Side-chain changes in a nanobody modelled against a bacterial flavin reductase

The target was a bacterial flavin reductase family protein.

Target sequence: MITVKDLQPHPLDQVHRLIEPGPVILVTTRHRGIPNVMTNGFNMMVRHDPPLIACTIGPWDHSYQTLVETGECVISVPTADMAATVVDIGNCSGADVDKFEEFDLTAVSAAEVQAPLVAECFANIECRVADSSLVAPYSLFLLEAVRAWTDPSEPQPQLFHHRGDGTFTLDGPTVELKDRMTKWQYLV

Starting nanobody, numbered sequentially along the chain: QVQLVESGGGLVQAGGSLRLSCAASGSIPSNSDRGWYRQAPGKQRELVAAISSNGNTNYADSVKGRFTISRDNAKNTVYLQMNSLKPGDTAVYYCNLDQGGAFMFKQYWGQGTQVTVSS

Folding the sequences together gives this model.
């Protein structure tokens, strides 16, 4: 049973922690009041300050045109218990299906952008397009995080990661190595 | 493993029309997406139009209302109807076939066909 999370403010200077592990994510948009959600496996953290995230979104996706027009989206980070649902979201188009209704997802109003949060996801990152110069040649959007939310009752959420072949790795044990990272002692 | 062959390019007067075709052959993915891109000298290749496997379309702002993308799945062929052509539409036009989406971004490209719009 996929359940709603207790989303609380998350510091912008820690947004990188949500993306650096390389999770499968969702991207939400809203076109003239109508929300959509898509699955995204091609993403990366680009920069700490401002927090920049890169996503490739193809021009055949319904969300592409909305993101180009509105300049706003939410990046939502699902946990492993959502993996099957997240795959199913990626199998259909928001032009044909109301994905929030179809997949029993709860759209929550965001604070800074029109695109909705996904209440079932551990994390939600409100974003604005910071640089679209690579959209036309590479379908690559650079997104600045302007507000973020996490569920503090889940300090070690289990994420899932596509291996490129339809198999997925779930998070395993955490190893503490900060004492060996002598150049990087000020990590936040 | 996928081959794409464009046709229909050429020289046309401003205000005229051309219809580009792109036939796909080989091991064609069942839910492939198709598109047309163009590249003018000294510029990056840019999207012109895209059509998803279920028929949803997207267009570059510069061509909206003038260009129409369509597909014939039985023939594995995508078309670009180009009306009201302007000299700024002069470019090499490339079709593509993409198995893109949530977990894949794999593209195949044709060799390109020249479109020249004279003033």
């Amino acid at each position: 049973m996929i359940t709603v999370k207790d989303l609380q403010p998350h510091p912008l200077d820690q947004v990188h922690r949500l993306i650096e592990p390389g999770p499968v994510i969702l991207v939400t948009t809203r076109h003239r009041g109508i929300p959509n959600v898509m699955t995204n496996g091609f993403n990366m953290m680009v920069r700490h300050d401002p927090p920049l995230i890169a996503c490739t979104i193809g021009p055949w996706d319904h969300s592409y045109q909305t993101l180009v027009e509105t300049g706003e989206c939410v990046i939502s980070v699902p946990t492993a218990d959502m993996a099957a649902t997240v795959v199913d979201i990626g199998n259909c188009s928001g032009a044909d299906v109301d994905k929030f209704e179809e997949f029993d997802l709860t759209a929550v109003s965001a604070a800074e952008v029109q695109a909705p949060l996904v209440a079932e996801c551990f994390a939600n990152i409100e974003c604005r397009v910071a640089d679209s110069s690579l959209v036309a040649p590479y379908s690559l959007f650079l997104l600045e995080a302007v507000r973020a939310w996490t569920d503090p009752s889940e300090p070690q959420p289990q994420l899932f990661h596509h291996r490129g072949d339809g198999t997925f790795t779930l998070d395993g044990p955490t190893v503490e190595l900060k004492d060996r990272m002598t150049k990087w002692q000020y990590l936040v | 493993q996928v081959q794409l062959v464009e046709s229909g390019g050429g020289l046309v007067q401003a205000g005229g029309s051309l219809r580009l075709s792109c036939a796909a052959s080989g091991s064609i993915p069942s839910n492939s997406d198709r598109g047309w891109y163009r590249q003018a000298p000294g510029k990056q290749r840019e999207l012109v139009a895209a059509i998803s496997s279920n028929g949803n379309t997207n267009y570059a702002d510069s061509v909206k209302g003038r260009f129409t993308i369509s597909r014939d799945n039985a023939k594995n062929t995508v078309y670009l109807q180009m009306n009201s052509l302007k000299p700024g539409d002069t470019a090499v036009y490339y079709c593509n076939l993409d198995q893109g989406g949530a977990f894949m971004f794999k593209q195949y490209w044709g060799q390109g066909t020249q479109v020249t719009v004279s003033s």

Every structure and effect described here came from computational prediction of the complex, and none was measured.

1. The double mutant G100S/F103H was predicted to bind far more weakly than the starting design. In the binder's CDR3, Gly100 had only grazed target Trp60, whereas Phe103 had nestled among target Val24, Thr39, Val87, His162 and Phe168. The smaller, more polar histidine may have suited this largely nonpolar pocket poorly, but the mutant could not be placed reliably on the target, and the two changes were not separated.

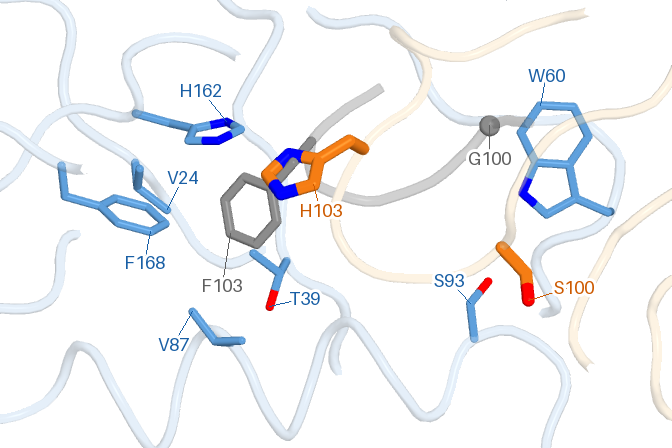
F103H and G100S near target Val24, Trp60, Val87 and Phe168, with old side chains in gray, new ones in orange and target residues in blue. These views use one predicted model apiece and draw its polar contacts as dashes; the text follows the consensus of the predictions, so the two can differ.

2. With D33I and F103L, predicted binding was greatly reduced. Binder Asp33, in CDR1, had lain against target Trp60 and formed a hydrogen bond to it, which an isoleucine side chain cannot do. Leucine kept position 103 hydrophobic but lacked the flat ring. Either loss could have mattered, and no dependable model of the complex emerged.

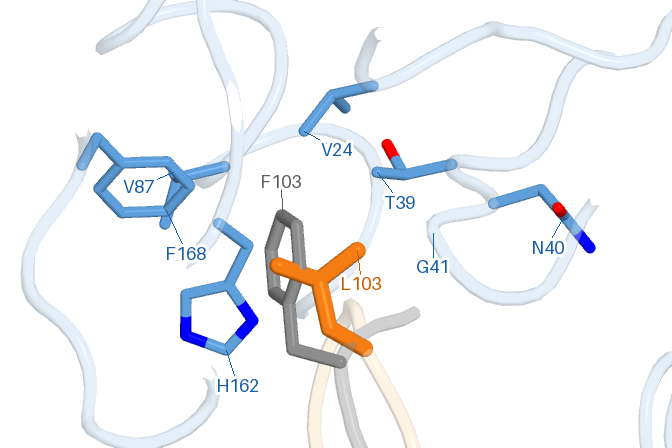
F103L beside target Val24, Thr39, Val87, His162 and Phe168.

3. The CDR3 pair F103Y/F105W was predicted to be roughly neutral. Tyr103 kept contact with target His162, gave up the other partners of Phe103, and instead met target Gly90 and hydrogen-bonded to target Asn91. Trp105 stayed against target Phe42, Thr56, Gly58 and Trp60, exchanging Ser139 for Ile57. Larger aromatic residues thus seemed tolerable together, but the starting sequence remained the working design.

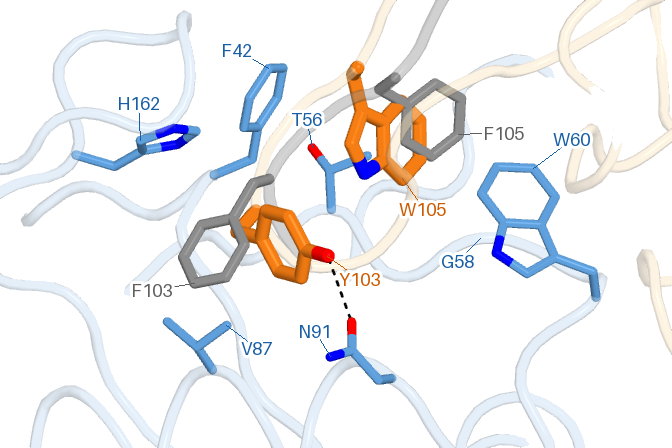
F103Y and F105W with target Phe42, Thr56, Trp60, Asn91 and His162.

4. The single change D98A, in CDR3, was predicted to bind much more tightly. Both aspartate and alanine rested against target Trp60, while new contacts appeared between binder Gln107 and that tryptophan, and between binder Glu46 and target Ala136. A likely explanation was that a methyl group could sit beside the indole ring without the cost of stripping water from a carboxylate. This mutant became the working design.

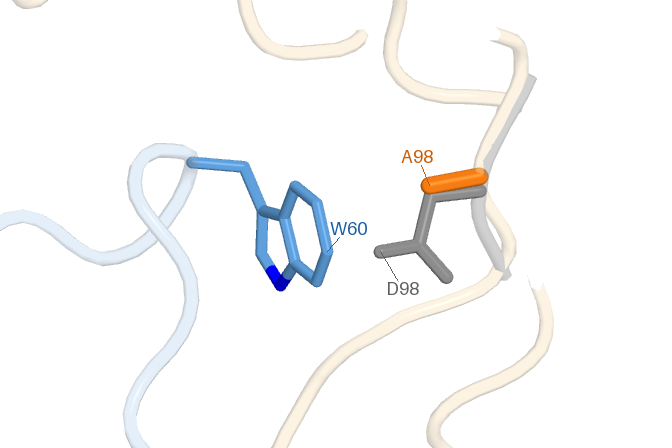
D98A next to target Trp60.

5. Combining A102N with F103V was predicted to be strongly deleterious. Binder Ala102 had fitted against target Thr39 and made a main-chain hydrogen bond with target Gly41. Asparagine may have crowded this close approach, and valine was probably too short to fill the pocket of binder Phe103. The modelled placement was too uncertain to test either idea.

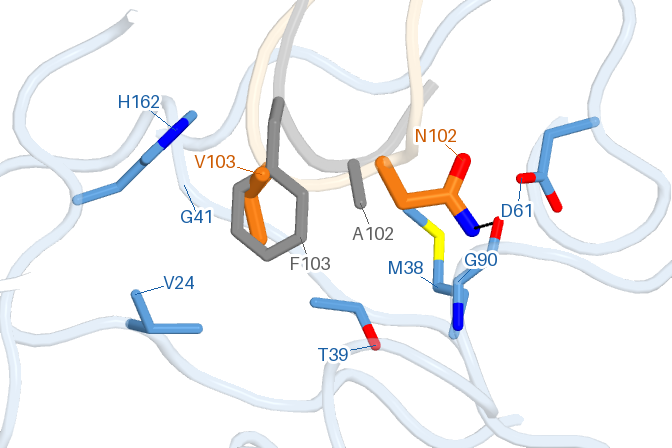
A102N and F103V near target Val24, Thr39, Gly41 and His162.

6. Predicted binding fell sharply with N54L, a single change in CDR2. Binder Asn54 had donated a hydrogen bond to target Asp96, in a loop, whereas leucine merely brushed target Ser93 and Asp96. The two side chains are similar in size, so the result pointed to a need for a polar partner facing the carboxylate.

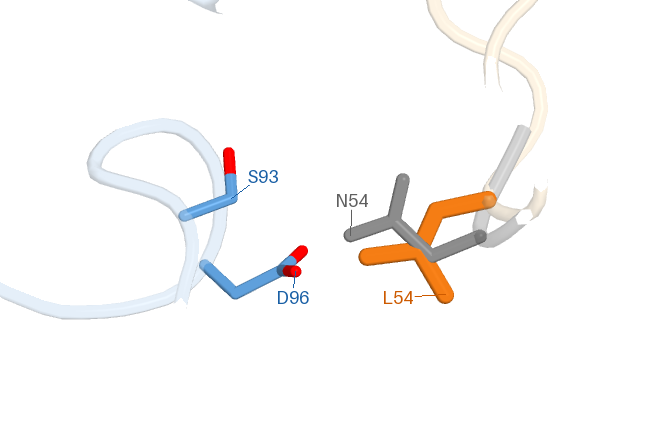
N54L beside target Ser93 and Asp96.

7. The mutant F103S/F105L was predicted to bind much more weakly. Ser103 touched only target Gly41, leaving the pocket unfilled, and Leu105 retained only target Trp60 from the broad surface that phenylalanine had covered. Binder Ala102 also lost its hold on target Thr39 and Gly41. A new contact from binder Met104 to target His162 apparently could not offset the removal of both rings.

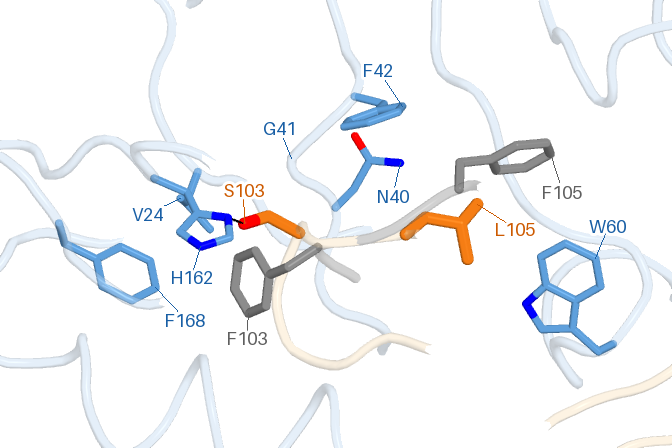
F103S and F105L with target Val24, Gly41, Phe42, Trp60 and Phe168.

8. Introducing G100L and A102Y greatly reduced predicted binding. Both changes put bulky side chains where CDR3 had approached the target with very small ones, Gly100 near target Trp60 and Ala102 at target Thr39 and Gly41. Crowding was a plausible cause, although the model settled on no reliable arrangement.

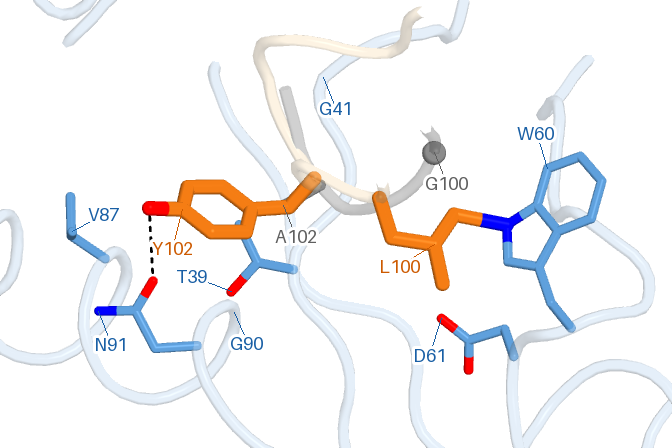
G100L and A102Y near target Thr39, Gly41 and Trp60.

9. N31D together with G100S was predicted to be beneficial. Binder position 31, in CDR1, had no persistent target contact before or after, but Ser100 now rested on target Trp60, which glycine had scarcely reached. Binder Ala50 and the main chain of binder Arg34 also engaged Trp60, while binder Gln107 let go. A snugger fit around the tryptophan may have explained the gain, though neither change was tested alone. The result also cast suspicion on F103H in mutant 1, which had shared G100S. Both changes entered the working design.

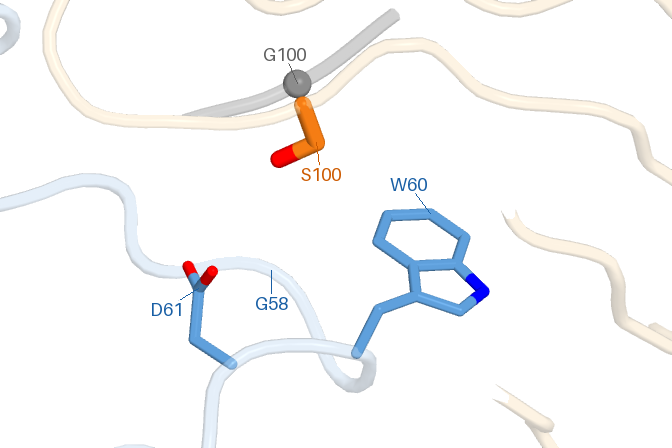
G100S beside target Gly58, Trp60 and Asp61.

10. For A102S with F105W, predicted binding was far weaker. Ser102 lost the main-chain bond to target Gly41 and formed hydrogen bonds with target Thr39, Val87, Gly90 and Asn91. Trp105 kept target Thr56 and Trp60 but lost Gly58 and Ser139. Since Trp105 had been tolerated in mutant 3, a displacement of the loop by serine was a possibility, but the backgrounds differed. The added hydrogen bonds brought no net benefit.

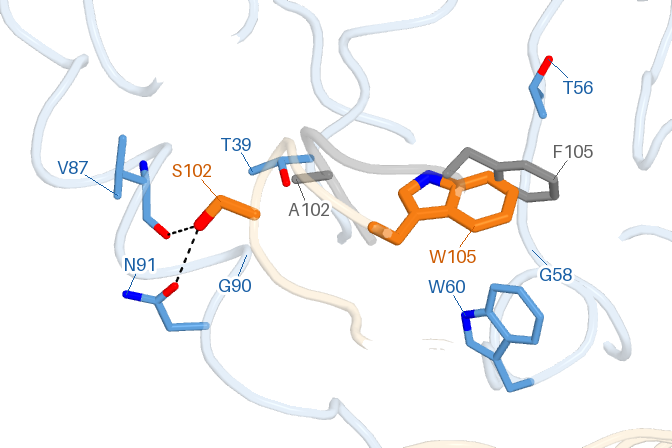
A102S and F105W with target Thr39, Thr56, Trp60, Gly90 and Asn91.

11. The changes S52N and F103I were predicted to be highly deleterious. In CDR2, Asn52 lay against target Trp60 as serine had. Ile103 occupied the pocket but missed target Val87. Binder Ala102 shifted from target Thr39 and Gly41 toward Gly90 and Asn91, and binder Ser100 left Trp60. The branched side chain may have seated CDR3 differently, although a contribution from Asn52 could not be excluded.

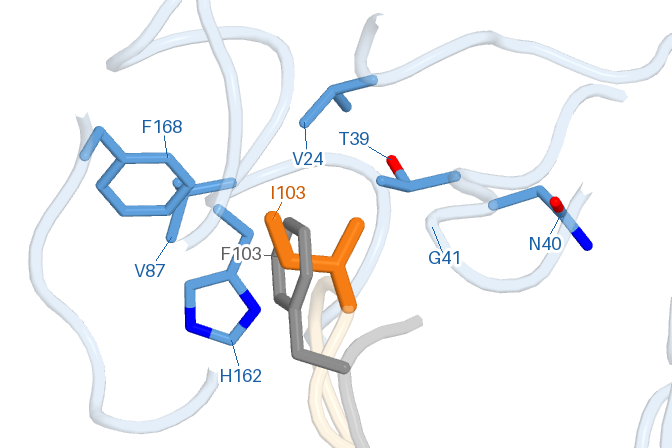
F103I among target Val24, Thr39, Val87, His162 and Phe168.

12. A large drop in predicted binding followed I51P and F103L. Leu103 reached most of the same pocket, trading target Val87 for Asn40, and binder Ala102 picked up target Val87 and Gly90. Position 51 in CDR2 hardly touched the target with either residue, yet binder Asp33 and Arg34 lost target Trp60, and binder Leu47 lost target Tyr64. Proline, which lacks a backbone NH, may have distorted the surface supporting those contacts, so leucine could not be blamed alone.

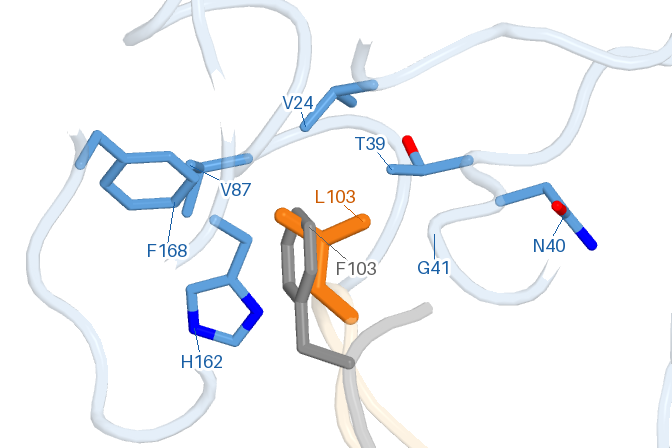
F103L with target Val24, Thr39, Asn40, His162 and Phe168.

13. The CDR2 mutant N54T/N58Q was predicted to bind far more weakly. Threonine, though polar, lost the hydrogen bond to target Asp96, perhaps for lack of reach. Gln58 kept the contact of Asn58 with target Tyr64, lost Gln65, and bonded to the main chain of target Pro59. Binder framework residues Gln44, Glu46 and Leu47 lost contacts with target Pro137, Ala136 and Pro59, respectively. The outcome agreed with mutant 6 on the value of Asn54, without isolating it.

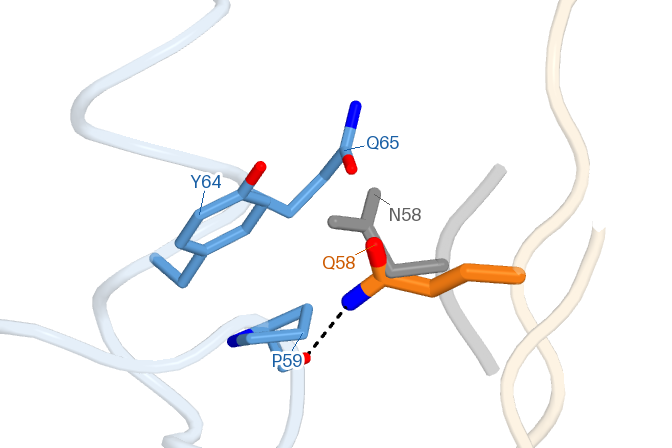
N58Q beside target Pro59, Tyr64 and Gln65.

14. Pairing T57Y with A102Q was predicted to be severely deleterious. Binder Thr57, in CDR2, had only skimmed target Gln65, whereas Ala102 had sat close against target Thr39 and Gly41. No trustworthy complex was obtained to explain the loss, but it was consistent with the earlier mutants that enlarged position 102.

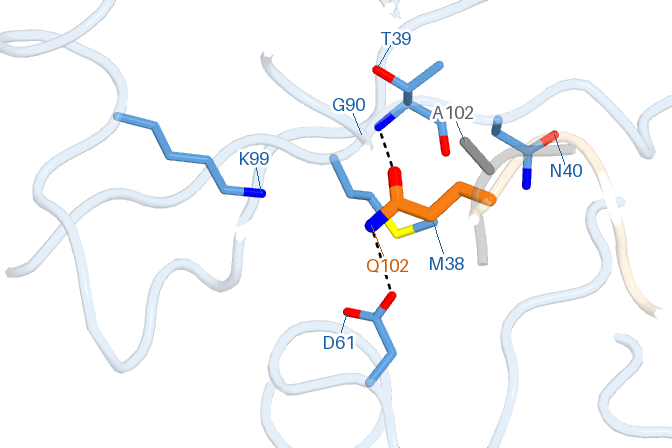
A102Q near target Met38, Thr39, Asn40 and Gly90.

15. With N96G alone, predicted binding was greatly reduced. Binder Asn96, at the base of CDR3, had made only glancing contact with target Trp60, and glycine made no lasting contact at all. So small a difference did not explain the result. Glycine may have loosened the loop or removed support within the nanobody.

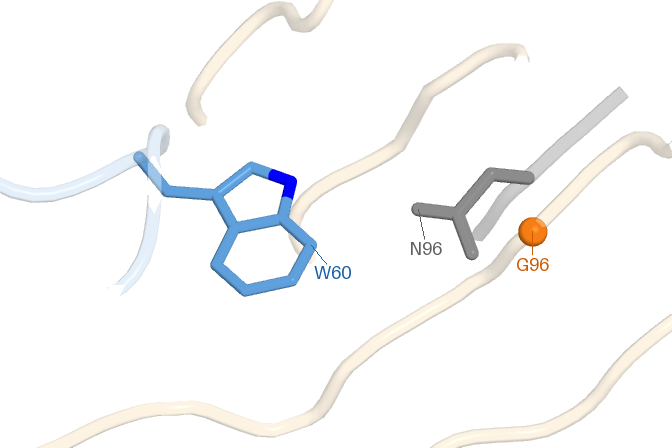
N96G near target Trp60.

16. The CDR3 mutant Q99L/F105R was predicted to bind more tightly. Neither glutamine nor leucine at position 99 held a steady contact with the target. Phe105 had lain across target Thr56, Gly58, Trp60 and Ser139, whereas Arg105 lay against target Phe42 and Thr56 and hydrogen-bonded to both the side chain and main chain of Thr56. Binder Phe103 gained target Gly41, and binder Leu47 lost target Tyr64. Arginine's long stem and polar tip plausibly suited this mixed surface, though Leu99 could have helped indirectly. Both changes were kept.

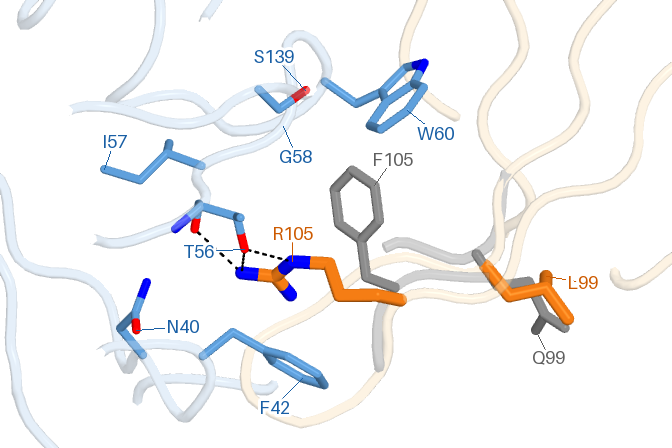
Q99L and F105R with target Phe42, Thr56, Gly58, Trp60 and Ser139.

Mutant 16 was the best design overall. It carried N31D, D98A, Q99L, G100S and F105R, had a confidently modelled interface, and was predicted to bind much more tightly than the starting nanobody.

Final sequence: QVQLVESGGGLVQAGGSLRLSCAASGSIPSDSDRGWYRQAPGKQRELVAAISSNGNTNYADSVKGRFTISRDNAKNTVYLQMNSLKPGDTAVYYCNLALSGAFMRKQYWGQGTQVTVSS

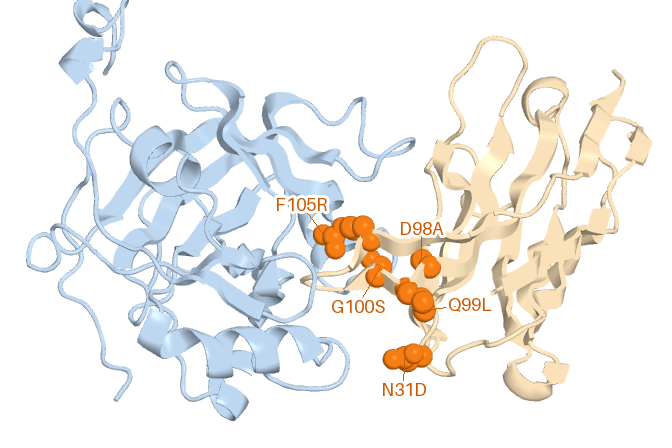
The final complex, with the target in pale blue, the binder in pale orange and side chains that differ from the start as orange spheres.

The predictions favored a binder that closely surrounded target Trp60, using Asp33, the main chain of Arg34, and the small side chains of Ala50, Ser52, Ala98 and Ser100. The clearest gain came from replacing aspartate with alanine at binder position 98. The pocket lined by target Val24, Thr39, Val87, His162 and Phe168 appeared to prefer phenylalanine at binder position 103, with tyrosine tolerated in one pairing, and a small Ala102 alongside, bonded through its main chain to target Gly41.

Elsewhere, the models favored Asn54 as a hydrogen-bond donor to target Asp96, and a large residue at binder position 105, either aromatic or, in the best design, an arginine bonded to target Thr56. Binder Asn58 covered target Tyr64, while framework Gln44, Glu46 and Leu47 met the target loop from Ala136 to Tyr138. The predictions argued against leucine at binder position 54 and glycine at 96. On the less direct evidence of paired changes, they also disfavored enlarging Ala102, replacing Phe103 with histidine or a nonaromatic residue, and placing proline at position 51.